The target is the ribosomal silencing factor RsfS from Ichthyocystis.

Target sequence: MDDLLHQLIINTLETHKAQDVVFLDTSSFSTIFDSMIVASVGNPRHVQALGRYLVEALRKDKYQIVGVEGEGDGNWILIDAGVTIIHIMLTEVREYYAIEELWNKSPGSSRK

Starting minibinder sequence: MDKEQVKRYADLIKYLYQSKFRSLSRTVLIEAAIEEIEEYLEDNDDDDEDVDEFKKLIKEVREAEQ

Folding the sequences together gives this model.
């Protein structure tokens, strides 16, 4: 089930020209959701359009959508599909916050 | 991790804390960013206004989440 959900999300984002689509396994940091998918695009209208396309694709295939947040400003949209959270961000916003780097440091890594 | 990255994580916490996001992923992101800042602070607990601001931010967020 989760693999099909991930494939639908990634395929939808790539079909609609999202850049640098990244899958993050977050199960080691949370018991609430298992994964994040992060994607970026170059302008706010494209962020908003991707959000709508993804919601439509999830609904068409009857996946639950817990919530959709951030639609109005075009900087960062969060789509909560329960076990997977999708972040659609302007490229510059994604580069600044670098949220995927939070997962590159597993517990017990040698960072000081 | 250098101080510039820690400032960006602090900015992330502030953004998420003030945002309209209500998903539980907001909490997970905030907690992950706090853990990175705390790790920085273990090695860099100098008399520094940035360090003091990091500590204040973490305290405020954690008290609000209790």
């Amino acid at each position: 089930m989760d693999d099909l959900l991930h494939q639908l999300i990634i395929n939808t984002l790539e079909t609609h020209k999202a850049q640098d689509v990244v899958f993050l396994d977050t199960s080691s940091f949370s018991t609430i959701f298992d994964s994040m998918i992060v994607a970026s695009v170059g302008n706010p209208r494209h962020v908003q359009a991707l959000g709508r396309y993804l919601v439509e694709a999830l609904r068409k295939d009857k996946y639950q959508i817990v919530g959709v947040e951030g639609e109005g400003d075009g900087n960062w949209i969060l789509i909560d599909a329960g076990v997977t959270i999708i972040h659609i961000m302007l490229t510059e916003v994604r580069e600044y916050y670098a949220i995927e780097e939070l997962w590159n440091k597993s517990p017990g890594s040698s960072r000081k | 991790m250098d101080k510039e990255q820690v400032k960006r994580y602090a900015d992330l916490i502030k953004y998420l804390y003030q945002s309209k996001f209500r998903s539980l992923s907001r909490t997970v992101l905030i907690e992950a960013a706090i853990e990175e800042i705390e790790e920085y602070l273990e090695d860099n607990d100098d008399d520094d206004e940035d360090v003091d601001e990091f500590k204040k931010l973490i305290k405020e967020v954690r008290e609000a989440e209790q």

All structures and binding effects described here come from computation rather than measurement.

## Mutant 1: E36N and K55R

In the binder's second helix, Glu36 lies against the target's Lys105 and forms a salt bridge with it. Lys55, in the third helix, has no lasting contact with the target. With E36N and K55R together, the binder is predicted to bind more strongly than the starting design.

Asn36 gives up the salt bridge and hydrogen-bonds to the backbone of the target's Leu102, while the binder's Ala32 gains contact with the target's Trp103. Arg55 stays out of the interface. A short amide bonded to backbone may hold the helix closer than a link between flexible charged side chains, although neither substitution is tested alone. This mutant becomes the working design.

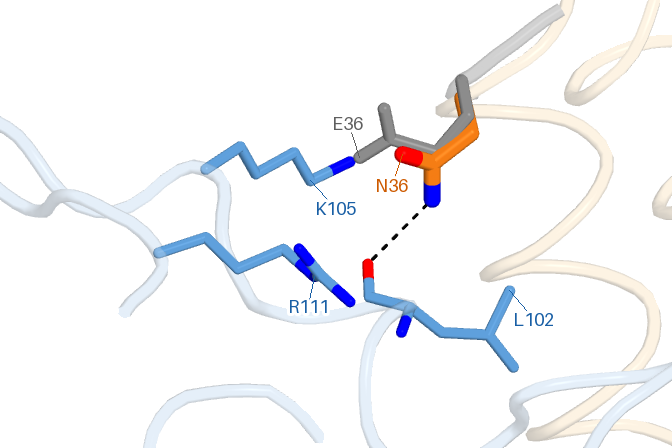
E36N is shown with the target's Leu102, Lys105 and Arg111, with the old side chain in gray, the new one in orange and target residues in blue. In every panel, a dashed line is a polar contact in that particular model; only those that persist from model to model count as bonds in the text.

## Mutant 2: K20E and A33D

The binder's Lys20, in the loop after the first helix, only grazes the target's Glu69. Ala33, in the second helix, just brushes the target's Leu102. K20E and A33D together seem to diminish predicted affinity sharply.

The model cannot place this mutant reliably, so there are no new contacts to read. Glu20 could be repelled by Glu69, and Asp33 could bring an unwelcome charge beside a leucine or weaken its own helix. Either might be responsible, and both are dropped.

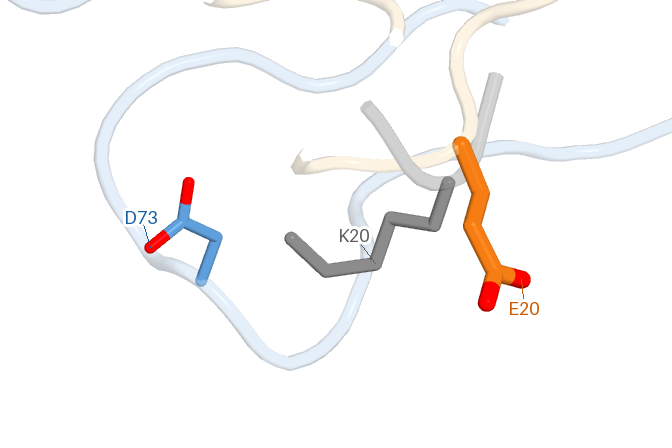
K20E is shown with the target's Asp73.

## Mutant 3: K20G

K20G removes the loop side chain that grazes the target's Glu69. The computed effect on binding is roughly neutral.

Gly20 makes no persistent contact, so the lysine appears to contribute little. Losing its positive charge is therefore unlikely to explain mutant 2, though adding a negative charge still could. The working design keeps Lys20.

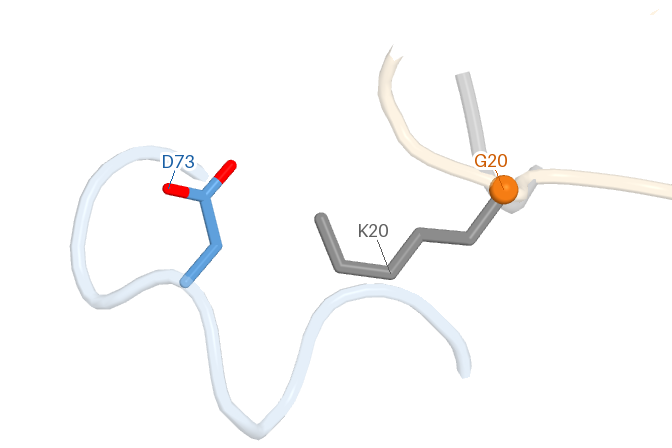
K20G is shown with the target's Asp73.

## Mutant 4: Y15W and A32D

Tyr15, in the binder's first helix, rests on the target's Trp76. Ala32, in the second helix, sits against the target's Leu102 and Trp103. The binder carrying Y15W and A32D is predicted to bind far more weakly than the working design.

No trustworthy bound arrangement emerges. Aspartate at position 32 would press a charge against hydrophobic side chains, at the cost of the water around it. The larger ring at position 15 might also crowd Trp76. The pair does not separate these explanations, and neither substitution is kept.

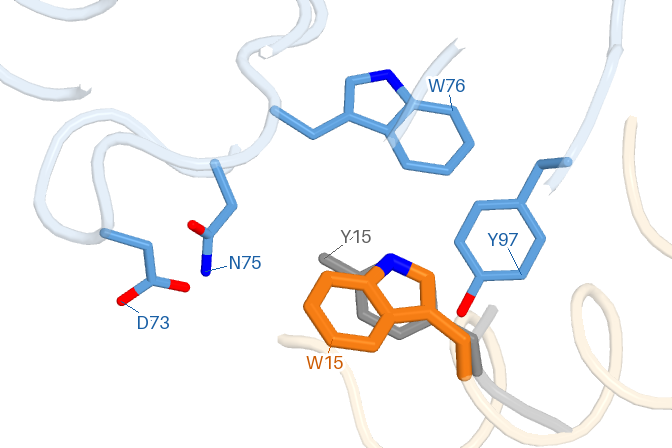
Y15W is shown with the target's Asp73, Asn75, Trp76 and Tyr97.

## Mutant 5: S25A

Ser25, near the start of the binder's second helix, touches the target's Phe33 and Ile85. S25A seems to enhance affinity in the prediction.

Ala25 touches the same residues, so the likely gain lies in the character of the contact. A hydroxyl has no good hydrogen-bonding partner in phenylalanine or isoleucine, whereas a methyl group suits both. Alanine also favors a helix more than serine does. S25A joins the working design.

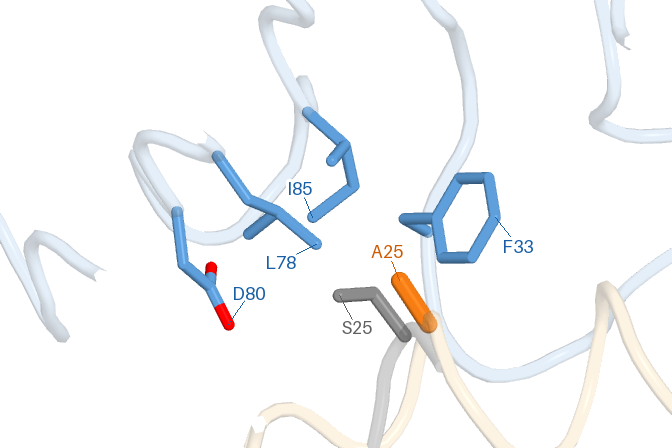
S25A is shown with the target's Phe33, Leu78, Asp80 and Ile85.

## Mutant 6: L16A

Leu16, in the binder's first helix, leans on the target's Trp76, and L16A shortens it to a methyl group. The modelled effect is unfavorable for binding.

Ala16 no longer reaches the target. The changes spread along the binder: Ser23 loses its hydrogen bond to the target's Asp80, and Ala25 trades contact with the target's Phe33 for Leu78. Leucine probably both covers Trp76 and helps seat the neighboring loop, so it stays.

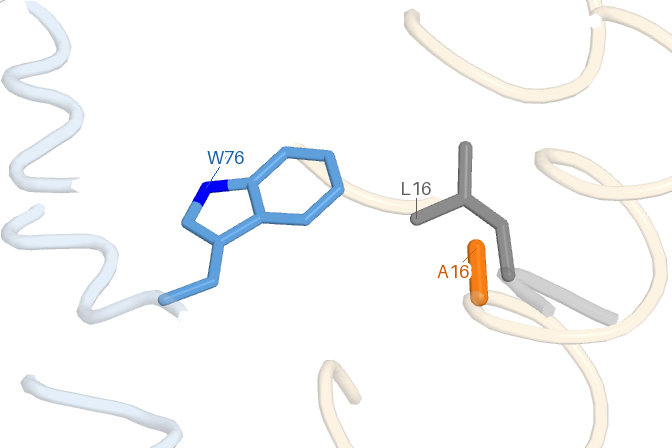
L16A is shown with the target's Trp76.

## Mutant 7: F21W

Phe21, in the loop between the binder's first two helices, lies across the target's Glu69, Trp76 and Leu78. With F21W, the binder is expected to bind far more strongly than the working design.

Trp21 keeps those contacts and also reaches the target's Gly70. Glycine has no side chain, so it leaves room for a flat ring to approach the backbone. The broader indole probably covers this surface more completely than a phenyl ring can. As the only substitution in this mutant, F21W accounts for the gain, and it is carried forward.

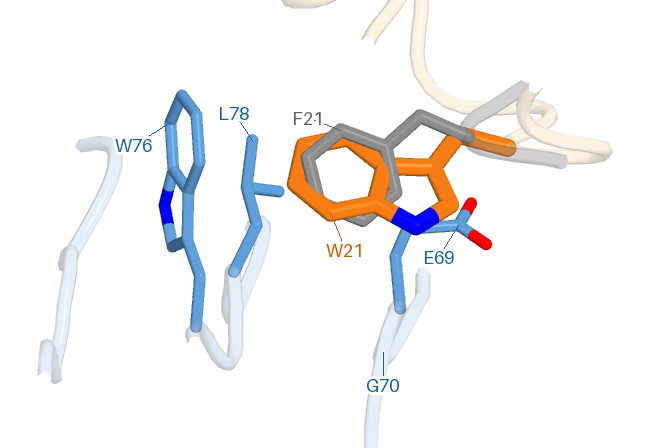
F21W is shown with the target's Glu69, Gly70, Trp76 and Leu78.

## Mutant 8: R8E and A25E

Arg8, in the binder's first helix, rests against the target's Tyr96, while Ala25 meets the target's Phe33 and Ile85. R8E and A25E together appear to lower predicted affinity.

Glu8 still touches Tyr96. Glu25 retains the alanine's partners, extends to the target's Leu78 and His87, and hydrogen-bonds to that histidine. Meanwhile, the binder's Ser23 fits less closely against the target's Asp80, and its Val28 loses the target's Ile32. New contacts need not mean a better interface: a long, charged side chain in a largely hydrophobic site may cost more than its hydrogen bond repays. R8E could also contribute, and both are discarded.

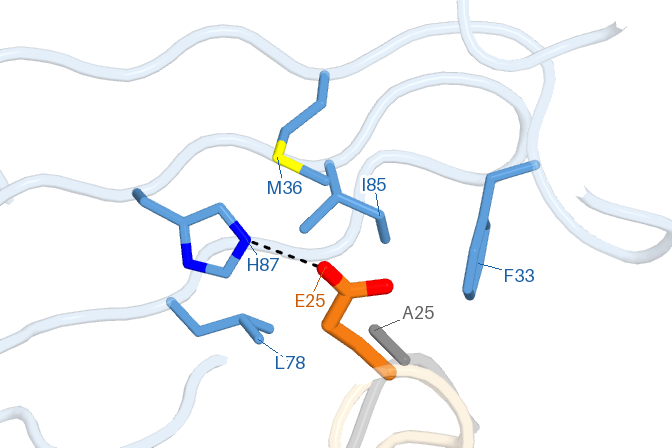
A25E is shown with the target's Phe33, Met36, Leu78, Ile85 and His87.

## Mutant 9: R8S

R8S replaces the long binder side chain beside the target's Tyr96 with a short, polar one. For predicted binding, the effect is about neutral.

Ser8 still touches Tyr96 and adds a hydrogen bond to its backbone, perhaps making up for the lost bulk. Arginine is evidently not required here. This points toward A25E as the problem in mutant 8, without clearing glutamate at position 8. The working design retains Arg8.

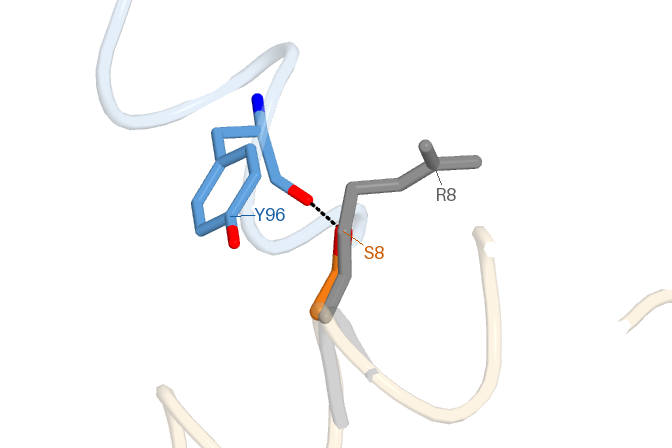
R8S is shown with the target's Tyr96.

## Mutant 10: Y15F and E65L

In the current working design, Tyr15 touches the target's Trp76 and Tyr97 and hydrogen-bonds to its Asp73. Glu65, at the end of the binder's third helix, makes no regular contact with the target. The binder with Y15F and E65L is predicted to bind more strongly than the working design.

Phe15 keeps only the contact with Trp76, and Leu65 remains off the interface. The contacts do not explain the improvement. The tyrosine hydroxyl may have been costly to strip of water, or Leu65 may help the binder's own helix, but neither substitution can be credited alone. Both enter the working design.

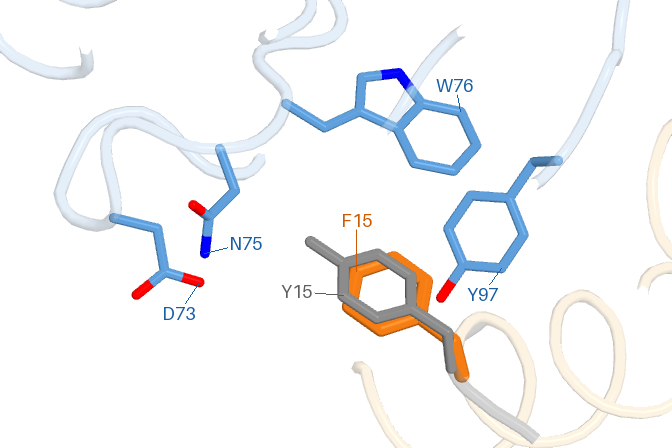
Y15F is shown with the target's Asp73, Asn75, Trp76 and Tyr97.

## Mutant 11: L16E

L16E puts a carboxylate where the binder's Leu16 meets the target's Trp76. It seems to diminish the computed affinity greatly.

Glu16 hardly reaches Trp76, and the binder's Trp21 loses its contact with that ring as well. The binder's Leu29 picks up the target's Trp103, which is not enough to compensate. Together with L16A, this suggests that position 16 needs hydrophobic bulk: alanine supplies too little, and glutamate has the length but unsuitable chemistry. Leu16 remains.

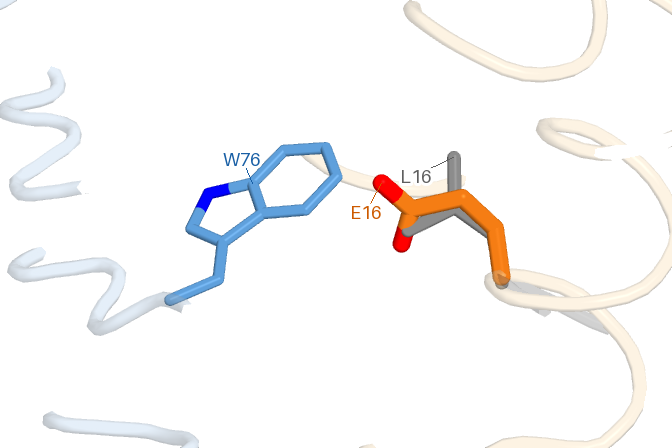
L16E is shown with the target's Trp76.

## Mutant 12: K59A

Lys59 sits in the binder's third helix, with no sustained contact with the target. The predicted effect of K59A on binding is essentially neutral.

Ala59 makes no contact either, as one would expect for a position away from the interface. The substitution is not adopted.

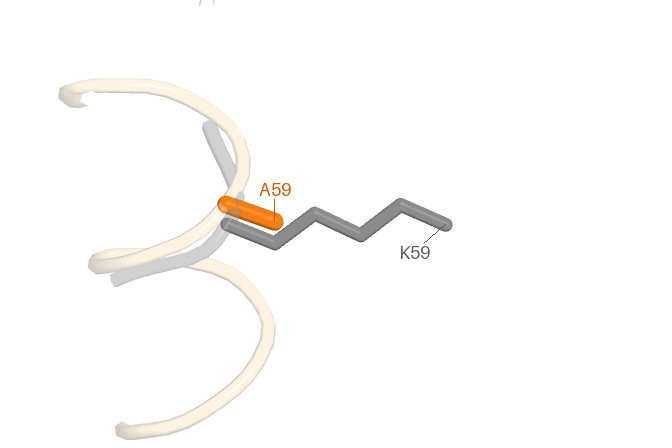
K59A is shown, with no target residue near enough to draw.

## Mutant 13: L12D and S23V

Leu12, in the binder's first helix, nestles among the target's Trp76, Tyr97, Ile99 and Leu102. The loop residue Ser23 lies against the target's Asp80 and hydrogen-bonds to it, and also makes a backbone hydrogen bond with the target's Glu69. With L12D and S23V, the binder is modelled as binding far more weakly than the working design.

The predicted complex is too uncertain to show contacts. Asp12 would bury a charge in a hydrophobic cluster, while Val23 would lack the hydroxyl that suits Asp80. Both are plausible causes, and neither substitution is retained.

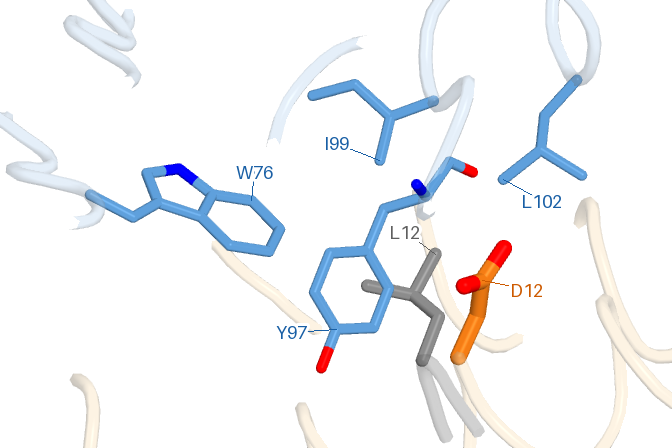
L12D is shown with the target's Trp76, Tyr97, Ile99 and Leu102.

## Mutant 14: I37V and E39D

Ile37 and Glu39 lie in the binder's second helix, and neither consistently touches the target. I37V and E39D together seem to leave predicted affinity about intact.

Val37 stays clear of the target, while Asp39 now touches the target's Arg111. That arginine lies in a loop near the end of the chain, where a contact may be too mobile to add much. The working design is unchanged.

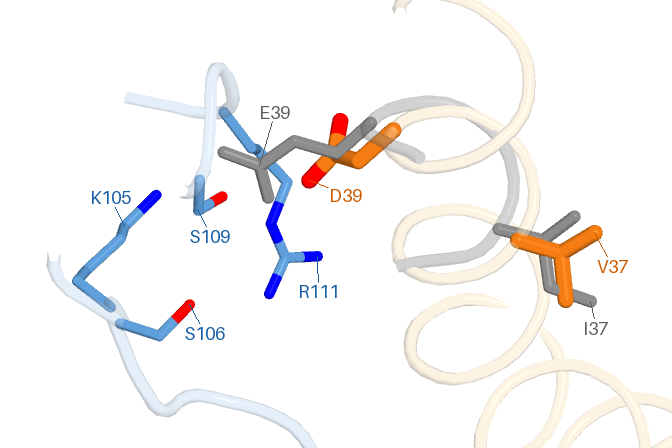
E39D and I37V are shown with the target's Lys105, Ser106, Ser109 and Arg111.

## Mutant 15: D11E and W21F

Asp11, in the binder's first helix, touches and hydrogen-bonds to the target's Tyr96. Trp21 covers the target's Glu69, Gly70, Trp76 and Leu78. The computed effect of D11E with W21F is strongly unfavorable for binding.

Glu11 preserves the interactions with Tyr96, but Phe21 no longer reaches Gly70. Elsewhere, the binder's Phe15, Ser23 and Leu29 gain the target's Tyr97, Leu78 and Trp103, respectively, while its Val28 loses the target's Ile32. Because W21F reverses the large gain isolated in mutant 7, it is the likely main cause, though D11E is not tested alone. Both are set aside.

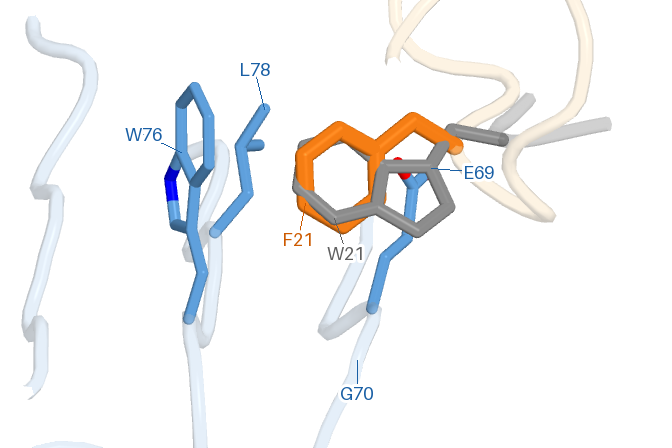
W21F is shown with the target's Glu69, Gly70, Trp76 and Leu78.

## Mutant 16: K20G and R62K

Neither the loop residue Lys20 nor Arg62, in the binder's third helix, has a stable contact with the target in the working design. With K20G and R62K, the binder is predicted to bind about as strongly as before.

Gly20 and Lys62 also make no lasting contact, which agrees with the tolerance for glycine seen in mutant 3. Neither is carried forward.

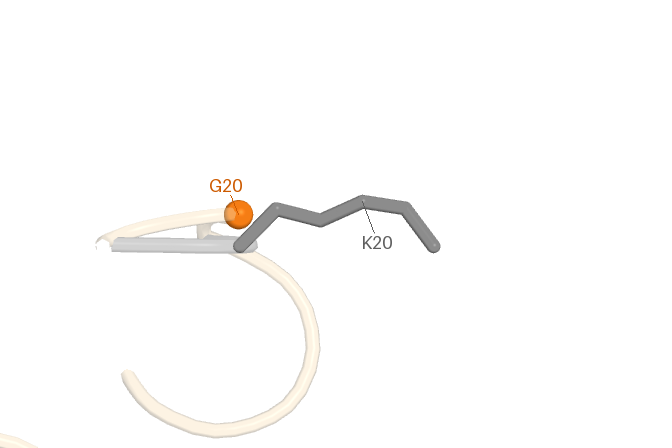
K20G is shown, with no target residue close enough to include.

## What RsfS wants from a binder

The best design overall is mutant 10, which carries Y15F, F21W, S25A, E36N, K55R and E65L. It has a confidently modelled interface and is predicted to bind far more strongly than the starting design.

Final sequence: MDKEQVKRYADLIKFLYQSKWRSLARTVLIEAAIENIEEYLEDNDDDDEDVDEFRKLIKEVREALQ

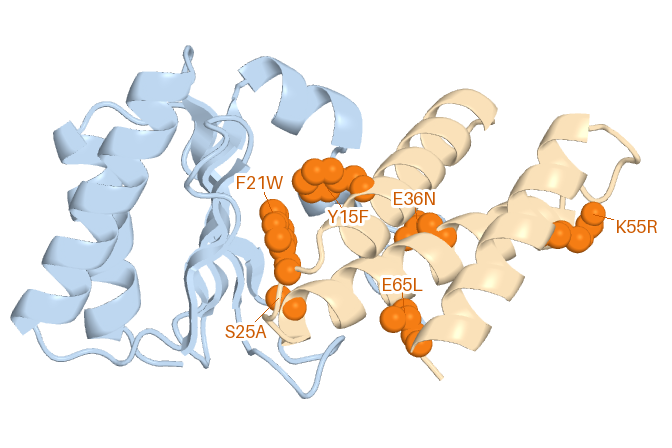
The final complex is shown with the target in pale blue, the binder in pale orange and the side chains that differ from the start as orange spheres.

The predictions favor hydrophobic cover around the target's Trp76, supplied by the binder's Leu12, Phe15, Leu16 and Trp21. The clearest preferences are for tryptophan at position 21, where it reaches the target's Gly70, and for leucine over alanine or glutamate at position 16. Along the second helix, they favor small, nonpolar Ala25 against the target's Phe33 and Ile85. The binder's Val28 and Ala32 continue this nonpolar face toward the target's Trp103.

Polar contacts border these patches. The binder's Asp11 bonds to the target's Tyr96, the backbones of its Arg22 and Ser23 to Glu69, the Ser23 side chain to Asp80, and Asn36 to the Leu102 backbone. The binder's Glu35 forms a salt bridge with the target's Arg111. The individual worth of these bonds is untested.

Above all, the predictions argue against acidic side chains on the hydrophobic face. That is shown directly at binder position 16 and suggested by paired substitutions at 12, 25, 32 and 33. Serine at position 8, glycine at 20 and the substitutions tried at 37, 39, 59 and 62 leave predicted binding about the same.